# Reading a nanobody interface, change by change

The target is a heme-binding protein from a Dehalococcoidia bacterium: MSLTLQEAEKIVDGALAKAAELGIKISAAVLDAGGRLIAFKRMDKATWASVYGSQGKALASVSFGQTSGNLQARAEAPIIRGIAHLEGGHMIPSQGAVPIIRDGSVVGACGVGGGTAQEDEDCANAGLKAIS

The starting binder is a nanobody: EVQLQESGGGLVQAGGSLRLSCAASGSGFSKLNFGWYRQAPGKQREVVAVIFWNDRALYVDSVKGRFTISRDNAKNTVYLQMNSLKPEDTAVYYCNVIDVWEDEPDEWGKGTLVTVSS

This is the structural model for those sequences.
């Protein structure tokens, strides 16, 4: 069952609400199951790098069906580096994205950039709670 | 554990086509990511194409536009369609599961030999 635009927007808004609560400036991205962007928002003054970090971490999360934080311990492994290279550098296996799971299946991912690694992941998780 | 068996190799003239198959036994096929690799004589084994559980595919530049990796979850099989073959594609081709928790695959199948004559 695919994510809708309305659901993706609620996730992004939930992540941004958490960022406001934490006092940080972020970008948040939601990708569909195929790794394509559905919704994205950048807070005023969020770093330029957060635009790419949010999307790249979400791509890593959806591609492997797990948090991008789980991938971070293995980010320098030859296979992970090789796949990131084949993606043209767009996939970022670093903490801050979580898969969106519905009925045991990955239907997308939410990625966040701009805070610390843990803050990014907390914002992504807060986004997922906005549609549960 | 998933067991994999490659097939479909053979001798083909340059410009020709072959389709390789990678048959898997075991459970969980539809959630796994797979890669096709090749090893030419005197060279190290290299990745050729990757397919994710969601059918997203990646290719090394040397085969992009000529090779297509695909999967059929109903048949538990991964394919590599090889078109416009060149002599430099001559190699033993292997498939394997991509597991982020292992540094490199420990076990490889026998592979399937592709020979492209000029």
């Amino acid at each position: 069952m695919s994510l809708t635009l309305q659901e993706a927007e609620k996730i992004v808004d939930g992540a941004l609400a958490k960022a406001a609560e934490l006092g940080i400036k972020i970008s948040a991205a939601v990708l569909d199951a195929g790794g394509r962007l559905i919704a994205f928002k950048r807070m005023d003054k969020a770093t330029w790098a957060s635009v790419y970090g949010s999307q790249g971490k979400a791509l890593a999360s959806v591609s492997f069906g797990q948090t991008s934080g789980n991938l971070q311990a293995r980010a320098e492994a030859p296979i992970i580096r090789g796949i990131a290279h084949l993606e043209g550098g767009h996939m970022i296996p670093s903490q801050g994205a979580v898969p969106i799971i519905r009925d045991g299946s990955v239907v997308g991912a939410c990625g966040v950039g701009g805070g610390t690694a843990q803050e990014d992941e907390d914002c992504a998780n807060a986004g997922l709670k906005a549609i549960s | 554990e998933v067991q994999l068996q490659e097939s479909g190799g053979g001798l083909v003239q340059a410009g020709g086509s072959l389709r390789l198959s990678c048959a898997a036994s075991g459970s969980g096929f539809s959630k796994l990511n797979f890669g096709w690799y090749r090893q030419a004589p005197g060279k190290q084994r290299e990745v050729v194409a990757v397919i994710f559980w969601n059918d997203r595919a990646l290719y090394v530049d040397s085969v992009k536009g000529r090779f297509t990796i695909s999967r059929d979850n109903a048949k538990n099989t991964v394919y590599l369609q090889m078109n416009s073959l060149k002599p430099e594609d001559t190699a033993v081709y292997y498939c394997n599961v991509i597991d982020v928790w292992e540094d490199e695959p420990d076990e490889w199948g026998k592979g399937t030999l592709v020979t492209v004559s000029s």

The target's site is largely helical, with hydrophobic F64, I79, I80, I83 and L86 alongside polar S63 and charged R74 and E87. The nanobody meets it with all three CDR loops. Numbering is sequential along each chain, without an antibody scheme. Every structure and binding effect here is computed rather than measured.

## 1. F52Y

There is reason to expect that F52Y, in CDR2, strengthens binding. Phenylalanine packs against the target's S63, F64 and I83. Tyrosine gives up I83 but keeps the others, and its hydroxyl hydrogen-bonds to the target's E87, which probably explains the gain. This design becomes the current lead.

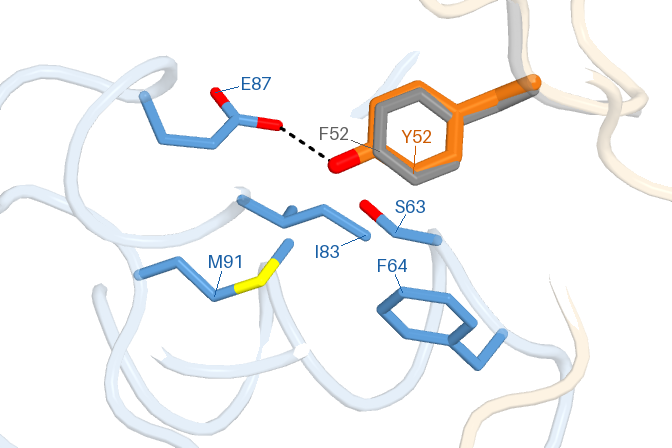
F52Y near target S63, F64, I83 and E87, with the old side chain gray, the new one orange and target residues blue. These views use one predicted model apiece and draw its polar contacts as dashes; the discussion ignores those that don't recur across predictions.

## 2. Y52M

Modelling Y52M suggests poorer binding than the current lead. Methionine packs against the target's S63, F64 and I83 but has no hydroxyl for E87, and binder R56 loses its hydrogen bond to S63. Hydrophobic contact alone seems an incomplete substitute.

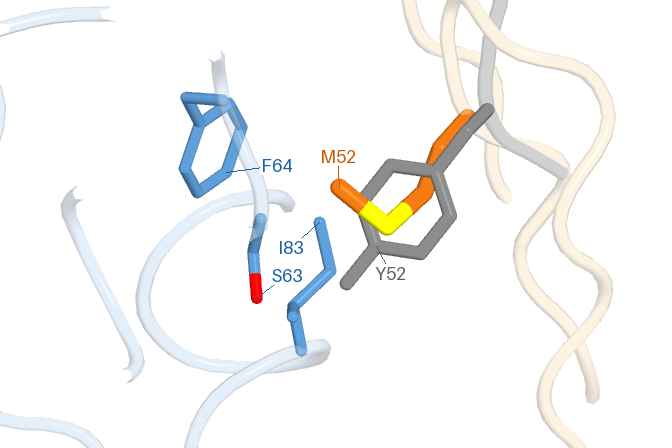
Y52M beside target S63, F64 and I83.

## 3. Y52L

From what the model says, Y52L likely diminishes binding greatly. No reliable pose emerges. Short, branched leucine may be unable to lie against the target's S63 and F64 as a ring or a flexible chain can, and it offers E87 no hydrogen bond.

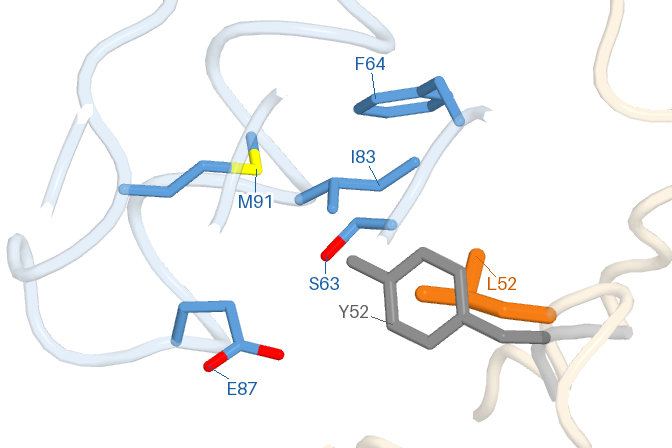
Y52L near target S63, F64 and E87.

## 4. W101F and D106A

Comparing W101F plus D106A, both in CDR3, with the current lead, the predicted advantage goes to the variant. Phenylalanine keeps tryptophan's packing on the target's Q66 and N70 while losing its hydrogen bond to Q66. Binder position 106 has no steady contact before or after. The contacts do not explain the gain, and neither change can claim it alone. Both carry forward.

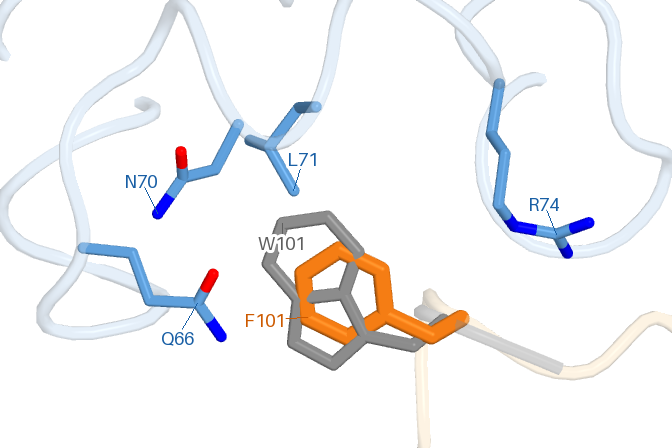
W101F among target Q66, N70, L71 and R74.

## 5. F101Y

With F101Y installed, the binder is predicted to perform about equally. Phenylalanine rests on the target's Q66 and N70, whereas tyrosine only grazes Q66 and R74. The added hydroxyl finds no evident partner, and the current lead keeps F101.

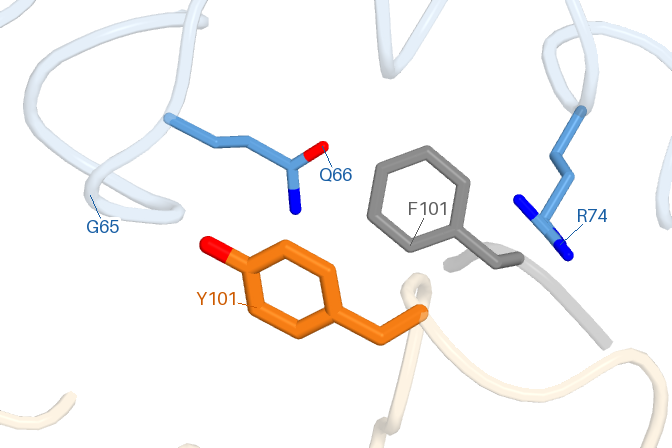
F101Y near target Q66 and R74.

## 6. N33S and Y52G

N33S with Y52G is expected to make binding much weaker, and the model cannot place the binder confidently. In the current lead, N33 of CDR1 hydrogen-bonds to the backbone of target S63. Serine shortens that reach, while glycine removes the ring at 52 entirely. Either could contribute.

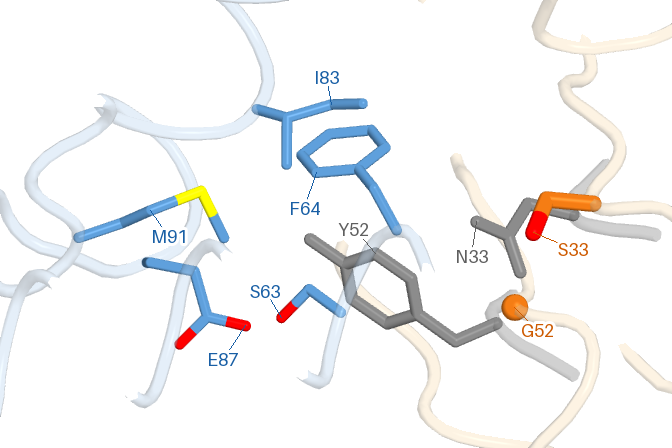
N33S and Y52G near target S63, F64 and E87.

## 7. R56K

The calculation for R56K, in CDR2, suggests far poorer binding. Arginine both hydrogen-bonds to the target's S63 and forms a salt bridge with E87. Lysine keeps the bridge, loses the S63 bond and sits near the target's positive R36. Binder Y52 also loses its packing on target F64. Charge alone appears insufficient: arginine's broad guanidinium group can serve several partners at once.

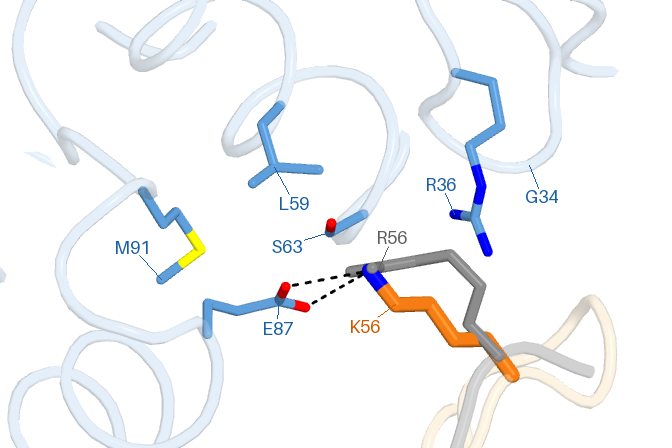
R56K among target R36, S63 and E87.

## 8. V50G and R56G

According to the model, V50G with R56G likely cuts binding sharply, and no dependable pose is found. V50, in CDR2, only brushes the target's L86, whereas R56 engages S63 and E87. Losing arginine is a plausible cause, though two glycines may also loosen the loop.

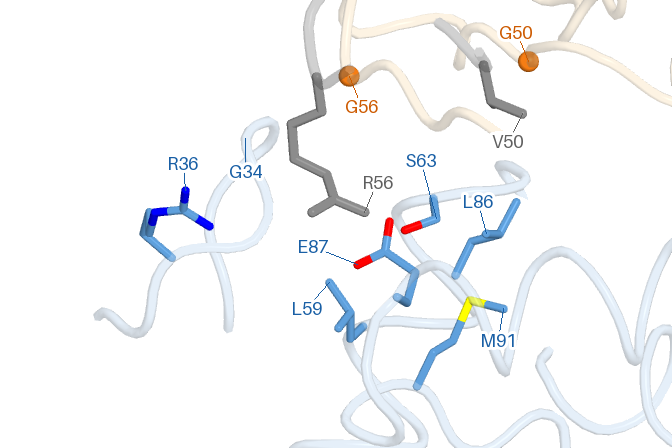
V50G and R56G near target S63, L86 and E87.

## 9. N33Y

Setting N33Y against the current lead, predictions strongly favor the lead. Tyrosine still bonds to the backbone of target S63 and adds packing on F64, but the pose shifts. Binder Y37 gains contacts with target P78 and I79, while binder Y52 loses F64 and binder W53 loses A33 and V62. The larger side chain seems to gain contacts at its neighbours' expense.

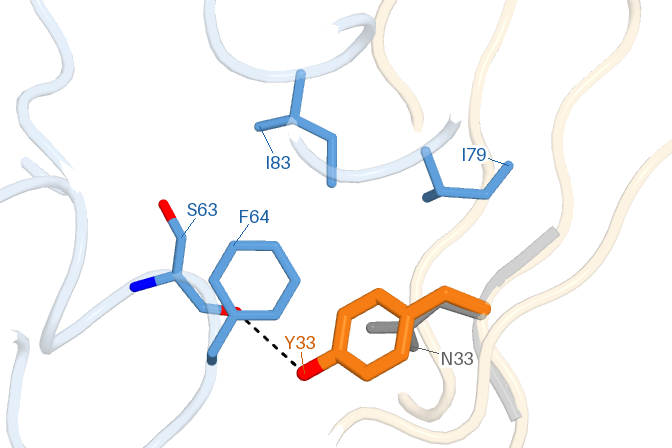
N33Y beside target S63, F64, I79 and I83.

## 10. Y52V and D103Y

Carrying Y52V and D103Y, the binder is predicted to be far inferior, and its placement is uncertain. D103, in CDR3, has no steady contact in the current lead's model. Valine lacks Y52's ring and its hydroxyl for target E87, making it the likelier cause, though the pairing prevents a firm assignment.

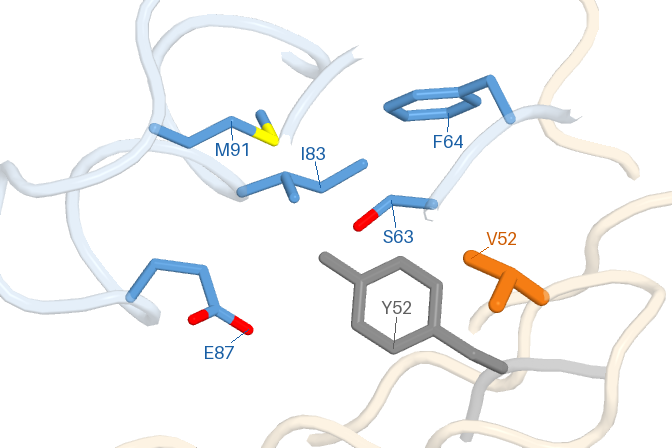
Y52V near target S63, F64 and E87.

## 11. L58Y and V100F

We can expect L58Y with V100F to weaken binding greatly, and no credible pose results. L58, in CDR2, packs against the target's L86 and E87. V100, in CDR3, nestles against the target's F64, L71 and I80, its backbone bonding to R74. A large ring could crowd either spot.

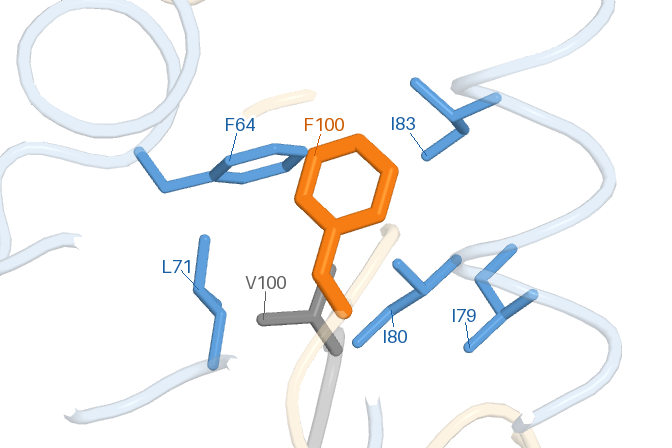
V100F among target F64, L71, I79, I80 and I83.

## 12. F101M

Modelling F101M suggests better binding. Phenylalanine's packing on the target's Q66 and N70 gives way to light touches on Q66, N70, L71 and R74, and binder I98 loses its packing on target I83. These contacts do not account for the gain, although a flexible chain may suit this mostly polar edge better than a rigid ring. This design becomes the current lead.

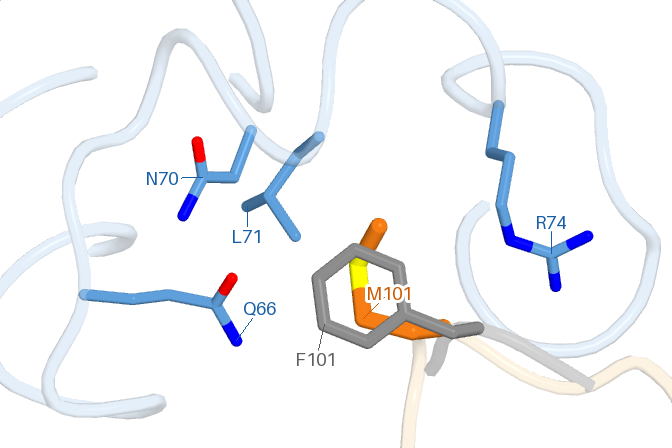
F101M among target Q66, N70, L71 and R74.

## 13. L58F

By the model's account, L58F likely diminishes binding severely, leaving no trustworthy pose. Leucine packs against the target's L86 and E87. Phenylalanine is also hydrophobic, so the difficulty is probably its size or flat shape.

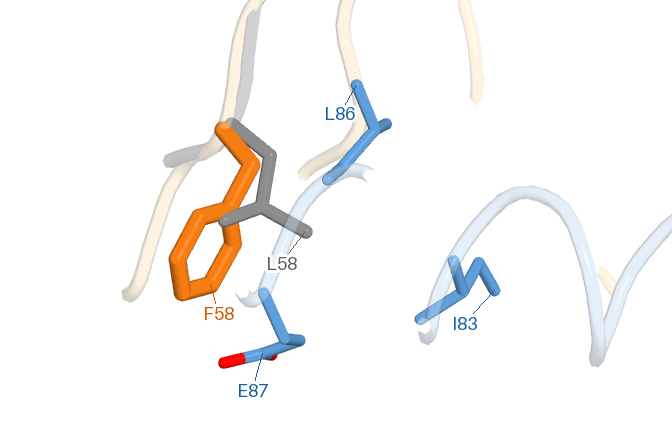
L58F near target I83, L86 and E87.

## 14. V50N and R56G

Between V50N plus R56G and the current lead, the lead has a large predicted advantage. The variant has no settled pose. Polar asparagine replaces a valine that skims the target's L86, and glycine again removes arginine's bonds to S63 and E87. The result fits a need for R56 without isolating it.

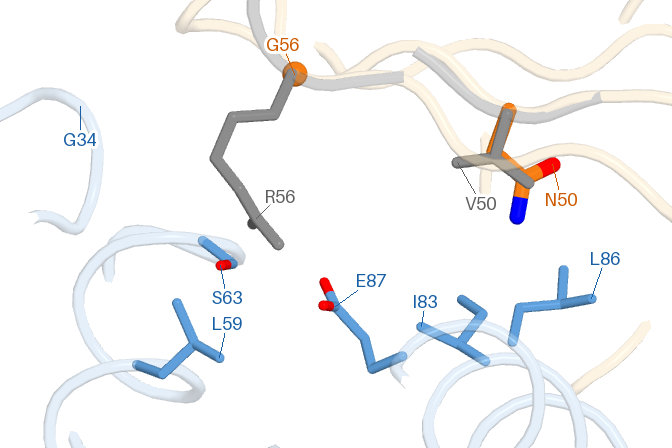
V50N and R56G near target S63, I83, L86 and E87.

## 15. Y52N and Y59V

With Y52N and Y59V in place, the binder is expected to be much poorer, and its pose is unresolved. Y59, in CDR2, only grazes the target's L86, while Y52 packs on S63, F64 and E87 and bonds to E87. Asparagine can donate a hydrogen bond but probably lacks the reach. The change at 59 may also matter.

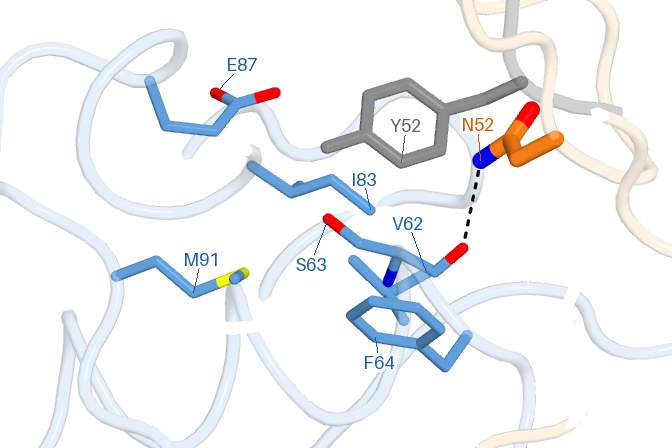
Y52N near target S63, F64 and E87.

## 16. L58H

There is reason to expect much weaker binding from L58H. Histidine keeps leucine's packing on the target's L86 and E87 and adds hydrogen bonds to E87 and the L86 backbone. Binder V47 and V50 also gain packing on L86. The contacts therefore do not explain the loss, but as with phenylalanine, a ring may suit this position poorly.

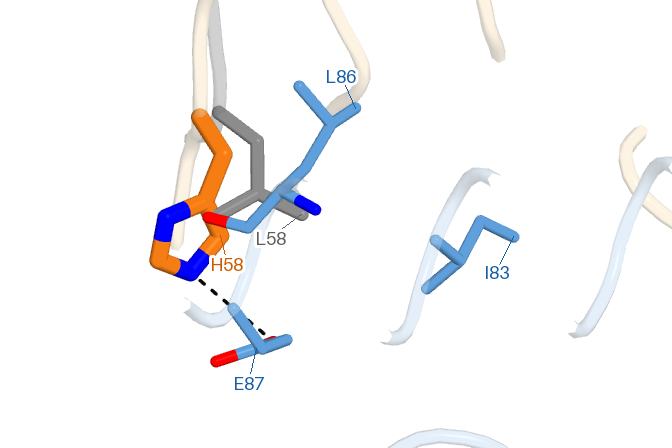
L58H beside target I83, L86 and E87.

## 17. N33Q and I98N

Modelling N33Q with I98N suggests far poorer binding. Glutamine trades the bond to target S63's backbone for packing on F64 and I83. In CDR3, I98 packs on target I79, and its replacement puts a polar amide against F64, I79 and I80, which may be costly. The pose shifts: binder Y37 and V47 gain contacts, while binder W53 and N54 lose backbone bonds to target V62 and A33, respectively. The two effects cannot be separated.

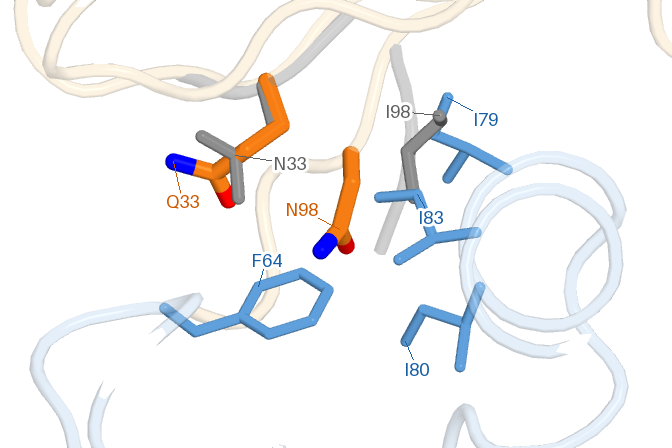
N33Q and I98N among target F64, I79, I80 and I83.

## 18. D103R

From what the model says, D103R likely diminishes binding. In the current lead, D103 forms a salt bridge with the target's R74, whereas arginine makes no steady contact. Elsewhere, binder V47 and V50 gain packing, but binder N54 loses target G34 and binder R56 nears the like-charged target R36. Losing the charge pair plausibly contributes.

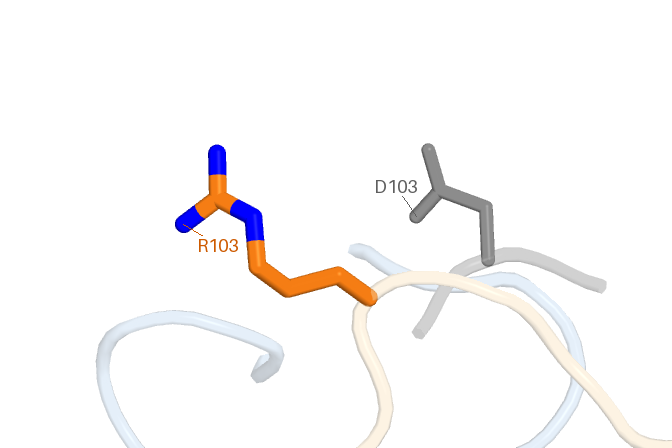
D103R, with no target residue close enough to be drawn.

## The resulting design

The best design is design 12, which differs from the start by F52Y, W101M and D106A: EVQLQESGGGLVQAGGSLRLSCAASGSGFSKLNFGWYRQAPGKQREVVAVIYWNDRALYVDSVKGRFTISRDNAKNTVYLQMNSLKPEDTAVYYCNVIDVMEDEPAEWGKGTLVTVSS

It is predicted to bind far better than the starting nanobody, and its interface is modelled with confidence.

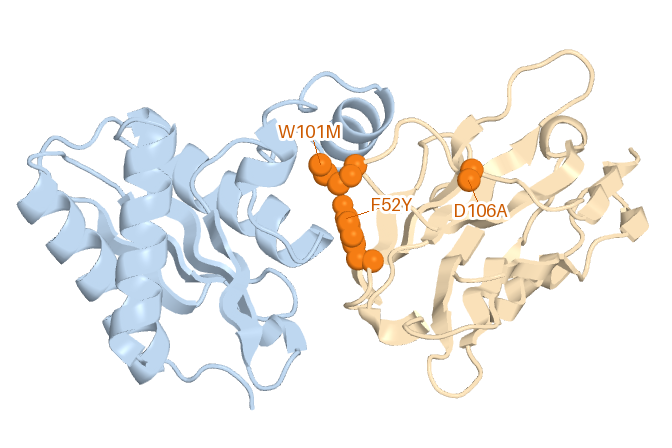
The final complex, with the target pale blue, the binder pale orange and the changed side chains as orange spheres.

## What this target wants

The predictions favor a closely fitted cluster around the target's S63, F64 and E87. Binder position 52 does best with tyrosine, which supplies both a ring and a hydroxyl. Arginine is preferred at 56, linking S63 and E87, and compact asparagine at 33, bonding to the S63 backbone. Binder W53 and N54 add backbone hydrogen bonds nearby, though neither is varied here.

Against the target's hydrophobic helical surface, the favored design keeps aliphatic L58, I98 and V100, with the latter two tested only in paired changes. Near the target's R74, aspartate is preferred over arginine at binder position 103, and methionine over aromatic rings at 101.

The predictions argue against small or aliphatic replacements at 52, lysine at 56, rings at 58 and bulk at 33. Extra contacts alone are a poor guide, especially when they displace the hydrogen bonds already holding the pose.